Computed minibinder designs against a Lactobacillaceae trehalose hydrolase

The target is a trehalose hydrolase from Lactobacillaceae, and the binder is an 80-residue minibinder.

Target sequence: MVSKLFAYERYLENSDEKLLVFTNFYGKEHTVKLPEKYQGKEYQVLLNNYDAENGKLTDEITLAPYEALAIKIK

Starting binder sequence: QDVIDRLARFIAENVDGLEVSEAKIEILGRALRSAEAELEAALAEEEDEDRRATLRRQIQMVRIHTRVLNMNLSNARFFQ

Predicted complex (target, then binder):
Amino acid sequence: MVSKLFAYERYLENSDEKLLVFTNFYGKEHTVKLPEKYQGKEYQVLLNNYDAENGKLTDEITLAPYEALAIKIK
Amino acid sequence: QDVIDRLARFIAENVDGLEVSEAKIEILGRALRSAEAELEAALAEEEDEDRRATLRRQIQMVRIHTRVLNMNLSNARFFQ
């Protein structure tokens, strides 16, 4: 079974800041459940092909069709 | 459609969970650039506005992924 929803984390050297990248490869809306360690963290949008705004992470994130969202968290 | 499916399959087969190894970053980057080129060629020939809008979203998605891969190198230097 091939997943069409992809998320990954990158580390910034000499910092506790992290990049989270979410990519929805589906032509419809999808929701990604987030690990508990990310819940409650405030994030800044770095790259997005929609109109995402800075905010705070909860237990999930919903991505529009073919949305890519790159955020920075601390 | 077929490009996005192949890209998603490639990523699922080459990325383990939320972690991407350095070796796989290079392979992923090449796959993303190839997918972008195919999508751009498809957009150049597509006349249906709904399909064009979908292709634009897909191209932007692929470009963002590519930028993130390049950003990791820049961000490491930026935060040093």
């Amino acid at each position: 079974m091939v997943s069409k929803l992809f998320a990954y984390e990158r580390y910034l050297e000499n910092s506790d800041e992290k990049l989270l990248v979410f990519t929805n490869f589906y032509g419809k809306e999808h929701t990604v459940k987030l690990p508990e360690k990310y819940q409650g963290k405030e994030y800044q949008v770095l790259l997005n092909n929609y109109d995402a705004e800075n905010g705070k992470l909860t237990d999930e994130i919903t991505l529009a069709p073919y949305e890519a969202l790159a955020i920075k968290i601390k | 459609q077929d490009v996005i499916d192949r890209l998603a399959r490639f990523i699922a087969e080459n990325v383990d969970g939320l972690e991407v190894s350095e070796a796989k970053i290079e392979i992923l980057g090449r796959a993303l650039r190839s997918a972008e080129a195919e999508l751009e060629a498809a957009l150049a020939e597509e006349e249906d506005e709904d399909r064009r809008a979908t292709l634009r979203r897909q191209i932007q998605m692929v470009r963002i992924h590519t930028r993130v891969l390049n950003m990791n190198l820049s961000n490491a230097r930026f935060f040093q």

All structures and binding effects described here are computed predictions; none has been measured.

The first design carries two mutations in helix 1 of the binder, V15R and L18T. In the starting design, V15 rests against the target's F6, while L18 touches A7, Y8 and Y38 and shares a backbone-to-backbone hydrogen bond with E9. Predicted binding is unchanged from the starting design, which stays the best design so far. R15 still lies against F6, but T18 has no steady contact with the target. The long carbon chain of arginine can probably cover an aromatic ring much as valine does, and the contacts lost at position 18 seem to cost little in this pairing.

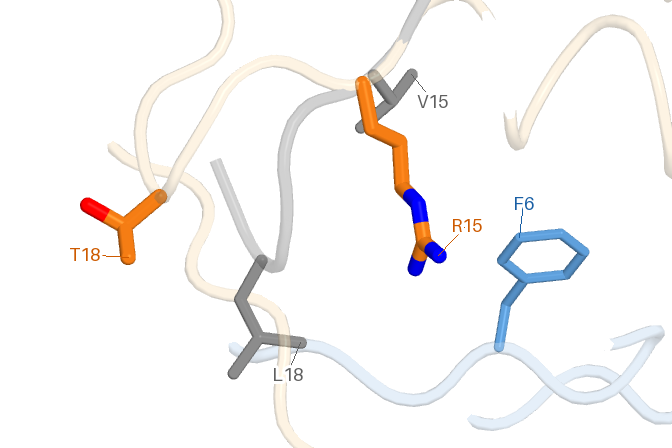
V15R and L18T in the binder, with the old side chains in gray, the new ones in orange and the target's F6 in blue. Each close-up shows one of several predicted models, with close polar atoms joined by dashes; some don't hold up in repeat predictions, and the text doesn't count them.

The second design combines I64L in helix 3 with A76N in the binder's C-terminal strand. I64 sits against the target's L47, N48, N49 and A68, and A76 only grazes E13. This design is predicted to bind worse than the best so far, so neither mutation is kept. L64 reaches the same four target residues as I64, and N76 has no steady contact. Nearby, H65 loses its contact with F6 and V68 loses Y8. Those losses may matter more than anything at the mutated positions, but the two mutations cannot be separated.

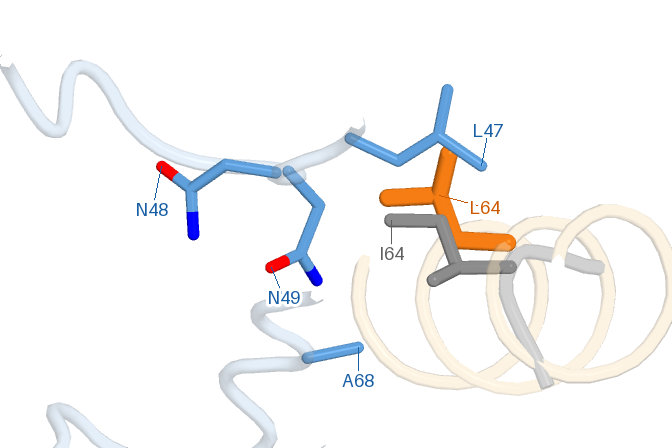
I64L in the binder, with the target's L47, N48, N49 and A68.

The third design has a single mutation in helix 3, R57W. R57 hydrogen-bonds to the target's N49 in two ways, through its own backbone and from its side chain to the backbone of N49, and it also lies against Y50. With tryptophan in its place, predicted affinity decreases, and the starting design remains the best so far. W57 covers N49, Y50 and Y66, but both hydrogen bonds are gone, and H65 no longer touches F6. The wider aromatic surface apparently does not make up for the lost hydrogen bonding, the backbone bond perhaps most of all.

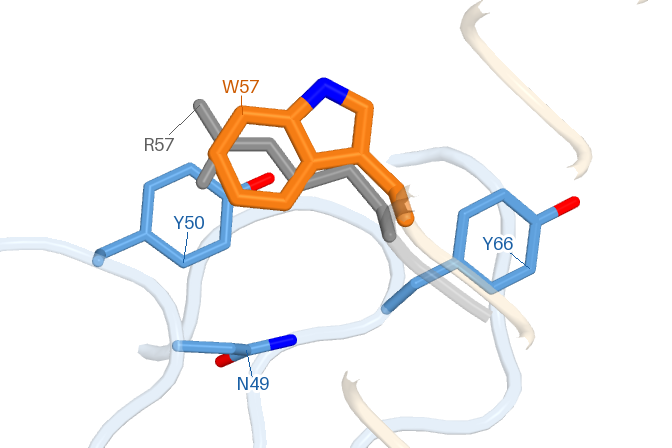
R57W in the binder, with the target's N49, Y50 and Y66.

The fourth design pairs I25R in helix 2 with L73Y in the loop after helix 3. I25 sits against the target's R10, and L73 has no steady contact. The pair is predicted to bind more tightly than the starting design, so both mutations are carried forward in a new best design. Y73 now touches R10, Y11, L12 and L19, hydrogen-bonds to E17, and makes a backbone hydrogen bond to R10. R25, by contrast, places a positive charge near the positive R10. Several neighbors shift as well: A12 and F78 gain F6, and V68 gains a backbone hydrogen bond to R10, while V15 loses F6, L18 loses A7 and V20 loses Y8. The contacts suggest that Y73 supplies the benefit, since tyrosine offers both an aromatic ring and a polar hydroxyl, but neither mutation is tested alone.

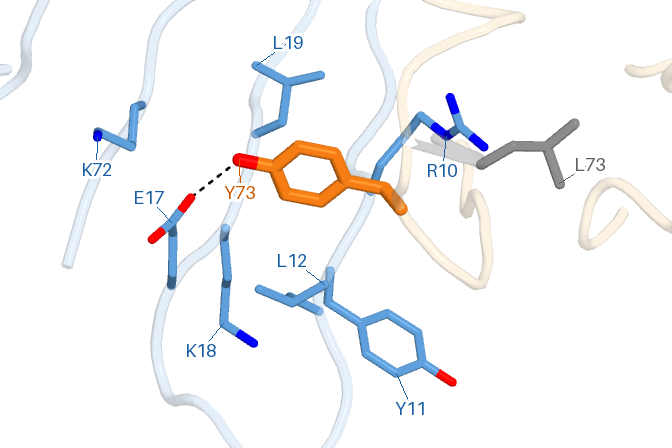
L73Y in the binder, with target residues including R10, Y11, L12, E17 and L19.

The fifth design makes one change in the C-terminal strand, F79L. F79 pairs backbone to backbone with the target's A7, and its ring touches A7, Y8, L20, F22, L34, P35 and Y38. The mutation is predicted to be harmless: binding stays level with the best design so far, which is kept. L79 holds the backbone pairing and most of the surrounding contacts, giving up L20 and L34 and picking up E9. Elsewhere, H65 gains T23, M71 gains L19 and N75 gains a backbone hydrogen bond to R10, while Y73 loses L12. Leucine is also large and nonpolar, which probably explains why it can stand in for phenylalanine here.

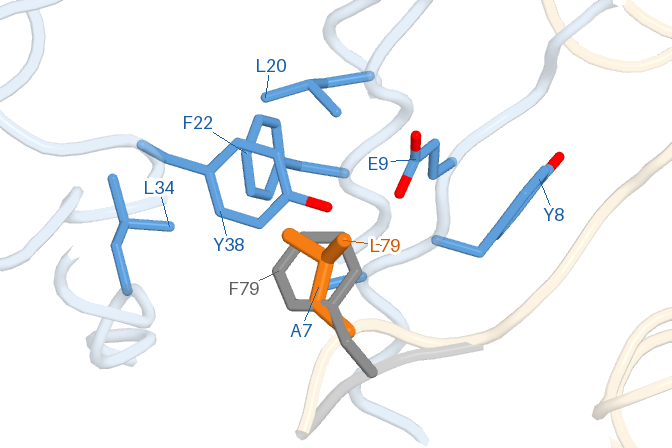
F79L in the binder, with target residues including A7, Y8, F22, L34 and Y38.

The sixth design returns to helix 3 with R57I. The arginine still has its two hydrogen bonds to N49 and its contact with Y50. Predicted binding is about the same as for the best design so far, and R57 is retained. I57 keeps the backbone hydrogen bond to N49 and the contact with Y50, and it adds Y66. The side chain's own hydrogen bond is lost, as is the one between Q58 and Y66, while H65 gains T23. The added nonpolar contact may offset the lost polar ones.

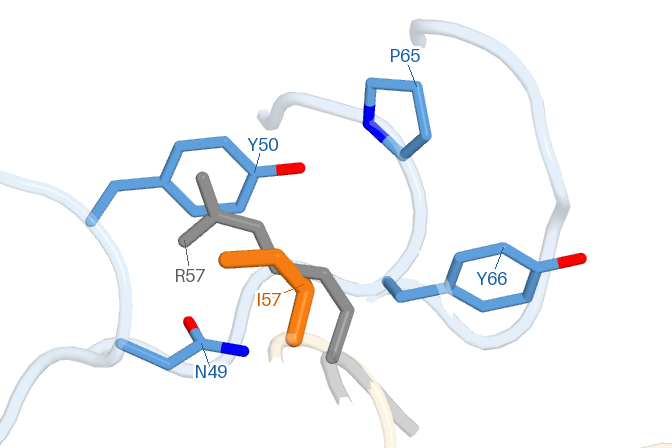
R57I in the binder, with the target's N49, Y50, P65 and Y66.

The seventh design joins H65M in helix 3 with N75G in the C-terminal strand. H65 hydrogen-bonds to the target's Y8 and lies against it, while N75 touches Y11. Predicted binding is greatly improved over the best design so far, and both mutations are carried forward. M65 turns to T23 and F25, whereas G75 merely brushes E9, R10 and Y11. Two neighboring contacts disappear, M61 with T23 and F78 with F6. Methionine's nonpolar side chain is a natural match for the ring of F25, which may account for part of the gain. The share owed to G75 is unknown, because the two mutations arrive together.

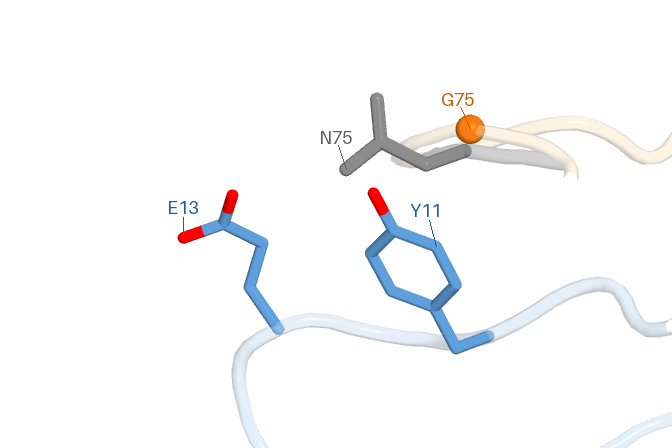
N75G in the binder, with the target's Y11 and E13.

The eighth design tests Y73L in the loop together with F79Y in the C-terminal strand. In the current best design, Y73 rests against the target's L12, and F79 pairs with the backbone of A7 while touching A7, Y8, F22, P35 and Y38. Predicted affinity shows no real change, and the best design so far stands. L73 touches R10 and L12. Y79 loses the backbone pairing and moves to a different set of neighbors, L5, A7 and V32. The contacts do not explain why so large a rearrangement leaves the prediction level.

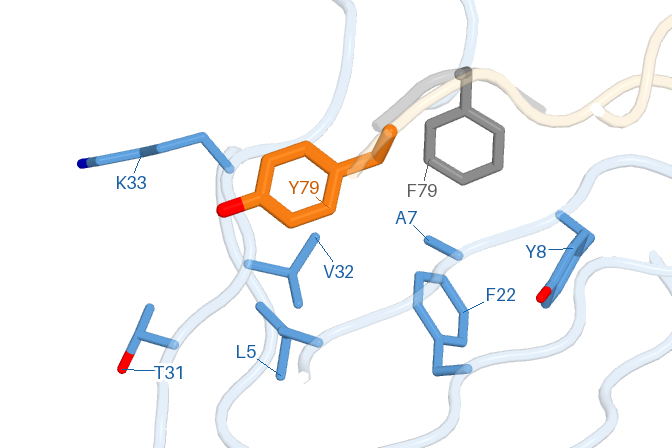
F79Y in the binder, with target residues including L5, A7, Y8, F22 and V32.

The ninth design carries S74T, at the start of the C-terminal strand. S74 touches the target's Y11, and its side chain hydrogen-bonds to the backbone of E13. The change to threonine is predicted to be harmless, leaving binding no better or worse than in the best design so far, so S74 stays. T74 gives up both of those contacts but forms a backbone-to-backbone hydrogen bond with Y11. One hydrogen bond in effect replaces another, which fits the level result.

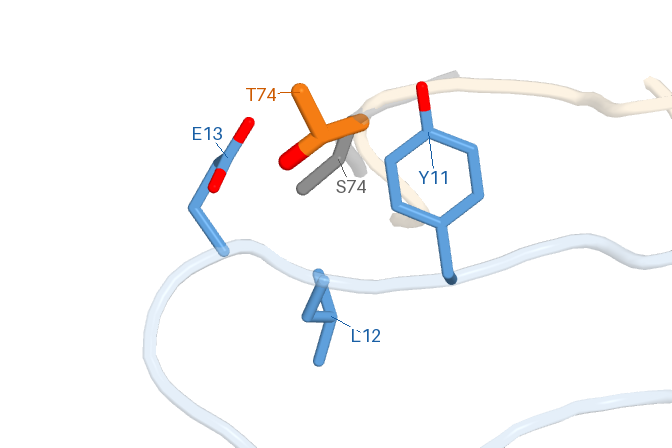
S74T in the binder, with the target's Y11, L12 and E13.

The tenth design changes a loop residue just after helix 3, N72Q. N72 has no steady contact with the target. Predicted binding is unchanged, and the best design so far is kept. Q72 only skims L12, and Q80, at the far end of the binder, gains a contact with L5. Swapping one uncharged polar side chain for a slightly longer one at a spot with little contact would be expected to matter little.

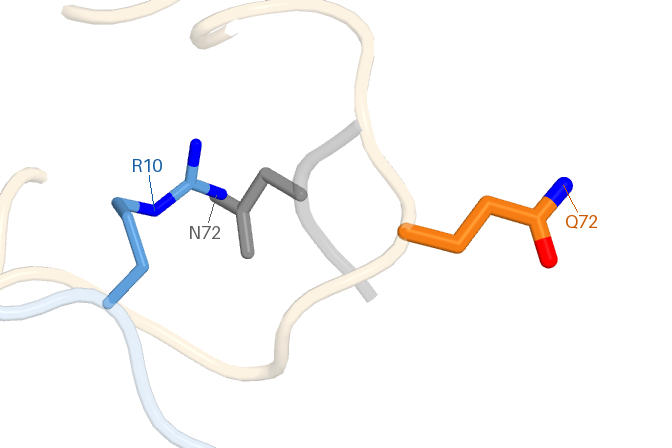
N72Q in the binder, with the target's R10.

The eleventh design brings together R57F in helix 3 and S74I in the C-terminal strand. R57 has its paired hydrogen bonds to N49 and its contact with Y50; S74 touches Y11 and hydrogen-bonds to the backbone of E13. Together the two mutations are predicted to be neither helpful nor harmful, so the best design so far does not change. F57 retains the backbone hydrogen bond to N49 and lies against N49 and Y50. I74 pairs backbone to backbone with Y11 and touches Y11, L12 and E13. F78 also gains F6, and Q80 gains L5 and a backbone pairing with A7. New nonpolar contacts may balance the two side-chain hydrogen bonds that are lost.

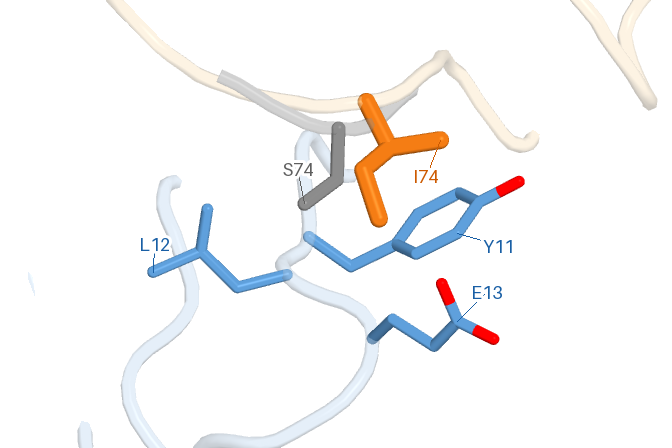
S74I in the binder, with the target's Y11, L12 and E13.

The twelfth design combines I64H in helix 3 with R77M in the C-terminal strand. I64 covers the target's L47, N48, N49 and A68. R77 pairs with the backbone of E9, forms a salt bridge with the same residue and touches Y11. This design is predicted to bind more weakly than the best so far, and both mutations are dropped. H64 reaches the same four residues as isoleucine did, but M77 has only glancing contact with A7, Y8, E9 and K37. F79 gains L34. Methionine has no charge with which to answer E9, so the broken salt bridge is a likely cost, although I64H may also contribute.

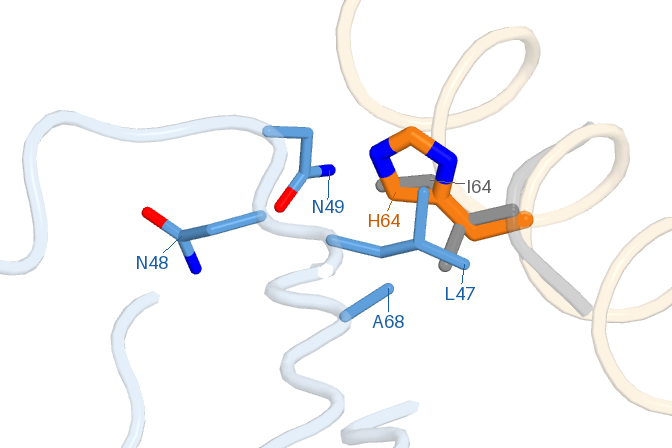
I64H in the binder, with the target's L47, N48, N49 and A68.

The thirteenth design has A8I in helix 1 and Q58R in helix 3. A8 touches the target's F6 and F25, and Q58 both hydrogen-bonds to Y66 and lies against it. The combination is predicted to be harmful relative to the best design so far, which is retained. I8 reaches more of the target, touching V2, K4, F6 and F25, while R58 keeps its contact with Y66 but not the hydrogen bond. F78 gains F6, yet I11 loses F25 and A12 loses F6. The bulkier isoleucine may crowd its helix neighbors away from the two phenylalanines, but the part played by Q58R remains open.

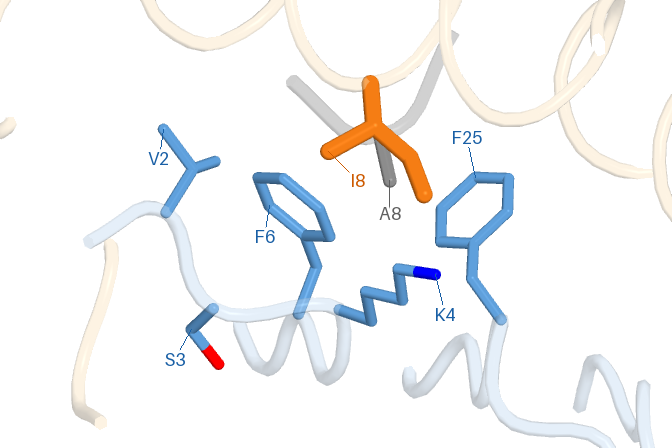
A8I in the binder, with the target's V2, S3, K4, F6 and F25.

The fourteenth design makes two changes in the C-terminal strand, S74T and F78W. S74 touches Y11 and hydrogen-bonds to the backbone of E13, and F78 rests against Y8. Predicted affinity neither increases nor decreases appreciably, so the best design so far remains in place. T74 hydrogen-bonds to the backbone of Y11 through both its own backbone and its side chain. W78 touches F6 as well as Y8. Tryptophan, like phenylalanine, is large and aromatic, so it plausibly fills the same role at this position.

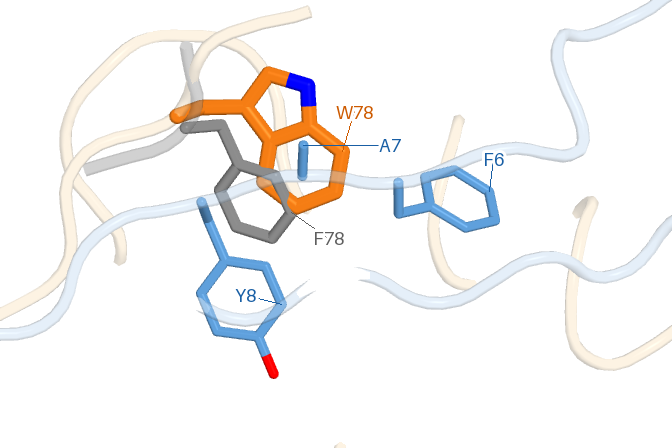
F78W in the binder, with the target's F6, A7 and Y8.

The fifteenth design places R57L and I64S together in helix 3. R57 makes its two hydrogen bonds to N49 and touches Y50, while I64 lies over L47, N48, N49 and A68. Predicted binding is reduced compared with the best design so far, and neither mutation is adopted. L57 keeps the backbone hydrogen bond to N49 and the contact with Y50. S64, however, only skims L47, N49 and A68. F78 gains F6 and Q80 gains L5. Because R57I alone is predicted to be harmless, suspicion falls on the small, polar serine, which covers far less nonpolar surface, but the pairing leaves this unproven.

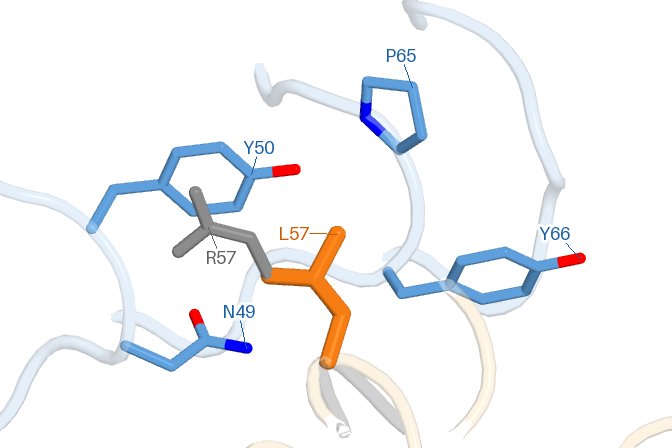
R57L in the binder, with the target's N49, Y50, P65 and Y66.

The sixteenth design carries T54I, near the start of helix 3. T54 rests against the target's Y66. Exchanging it for isoleucine leaves predicted binding essentially where it was, and the best design so far keeps its threonine. I54 touches the same Y66, and F78 gains F6. Both side chains can offer carbon to the tyrosine ring, which may be all that this position needs.

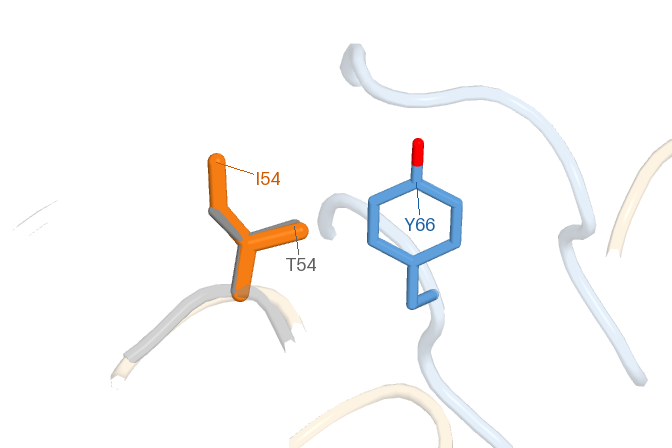
T54I in the binder, with the target's Y66.

The seventeenth design has one mutation in helix 1, V15K. In the best design so far, V15 has no steady contact with the target. With lysine there, the binder is predicted to bind better, and V15K is carried forward in a new best design. K15 lies against F6. Around the C-terminal strand, F79 gains L34, while Q80 gains L5 and a backbone pairing with A7. As the only change, V15K earns the credit for this predicted gain; lysine's longer chain probably lets it reach the ring that valine misses.

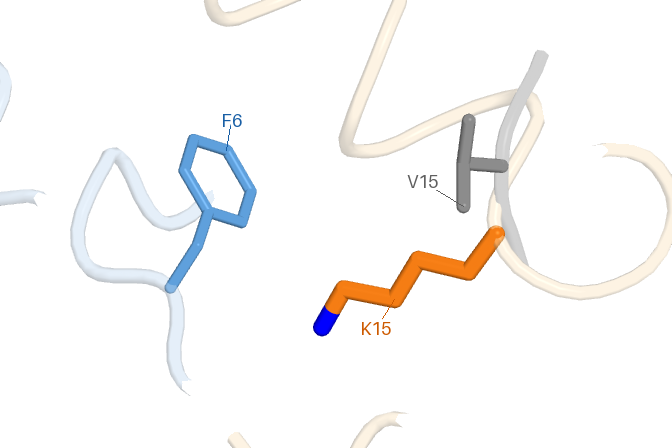
V15K in the binder, with the target's F6.

The eighteenth design joins I4M, near the start of helix 1, with F79Y in the C-terminal strand. I4 touches the target's F25. F79 pairs with the backbone of A7 and lies among A7, Y8, F22, L34, P35 and Y38. This design is predicted to bind worse than the best so far, which is left as it is. M4 keeps F25 and adds Y66. Y79 keeps the backbone pairing but touches only A7, Y8 and P35. K15 also loses F6, and Q80 loses both L5 and its pairing with A7. Tyrosine's added polar group may suit this largely nonpolar pocket less well, though F79Y was level when paired with Y73L, so the cause is uncertain.

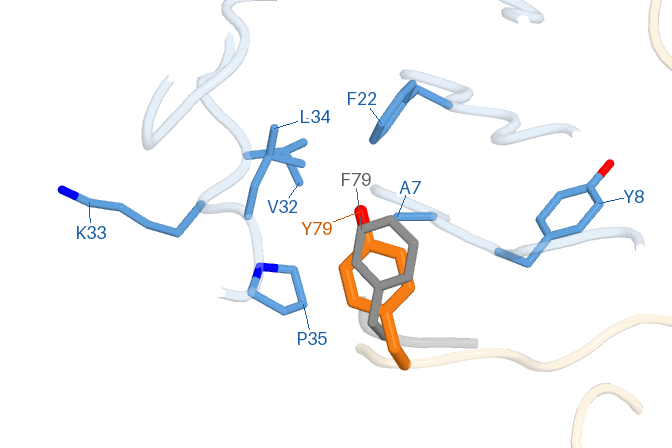
F79Y in the binder alongside I4M, with target residues including A7, Y8, F22, L34 and P35.

The nineteenth design tests R25Y in helix 2 with F79Y in the C-terminal strand. R25 sits close to the like-charged R10, and F79 has the same backbone pairing and nonpolar surroundings as before. Predicted affinity decreases, and both mutations are set aside. Y25 has no steady contact. Y79 keeps its pairing with A7 and touches A7, Y8, P35 and Y38, but not F22 or L34, while Q80 loses its contacts with L5 and A7. Relief of the charge repulsion at R10 evidently does not rescue the design. The reduced nonpolar contact around position 79 is a possible cause, but the mutations are not separated.

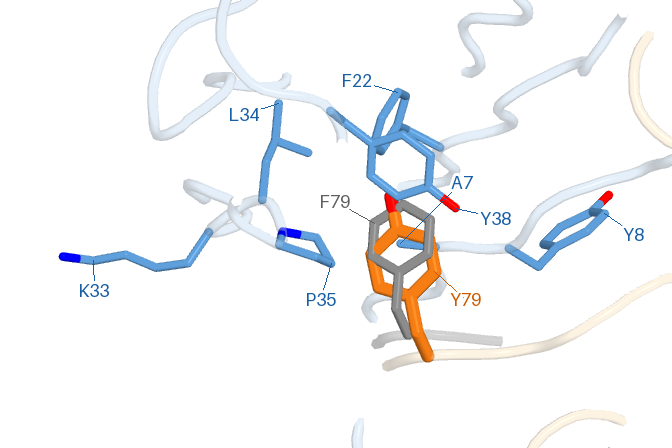
F79Y in the binder alongside R25Y, with target residues including A7, Y8, F22, L34, P35 and Y38.

The best design overall is therefore the one reached with V15K. It differs from the starting design by V15K, I25R, H65M, L73Y and N75G, and it is predicted to bind far more tightly than that starting point.

Final binder sequence: QDVIDRLARFIAENKDGLEVSEAKREILGRALRSAEAELEAALAEEEDEDRRATLRRQIQMVRIMTRVLNMNYSGARFFQ

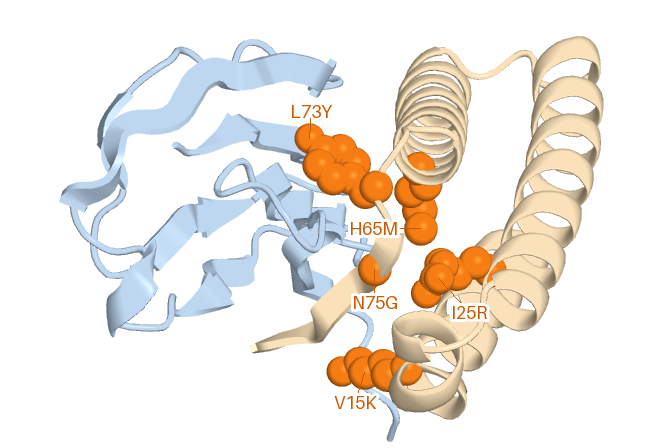
The whole final complex, with the target in pale blue, the binder in pale orange and the side chains that differ from the start shown as orange spheres.

Taken together, the predictions favor a binder that covers the target's nonpolar and aromatic surface with helices 1 and 3 and pairs its C-terminal strand with the target's A7, E9 and Y11. In helix 1, I4, L7, A8 and I11 lie against F25, with A8 and I11 also reaching F6. Position 15 favors a long side chain that can reach F6, and lysine is the one change there with a clear gain of its own. Position 8 may need to stay small, since isoleucine appears only in a weaker design.

In helix 3, position 64 favors isoleucine over L47 and A68. Leucine, histidine and serine all appear in weaker designs, though always beside a second mutation. Position 65 seems to suit methionine, close to T23 and F25, although its large gain is shared with N75G. Position 57 tolerates isoleucine, and phenylalanine in a paired test, where the backbone hydrogen bond to N49 survives; tryptophan, which loses it, is best avoided. Position 54 accepts threonine or isoleucine against Y66.

In the loop, Y73 can combine ring contacts with a hydrogen bond to E17, but leucine is level there when paired with F79Y, so tyrosine is a preference and not a requirement. Along the C-terminal strand, a positive charge at position 77 answers E9, and losing it is a likely risk. Position 79 favors a large nonpolar side chain: phenylalanine and leucine perform alike, while tyrosine is level in one pairing and weaker in two. Positions 72 and 74 look permissive. R25 remains near the like-charged R10, so its own value is unresolved, and tyrosine there brings no evident benefit.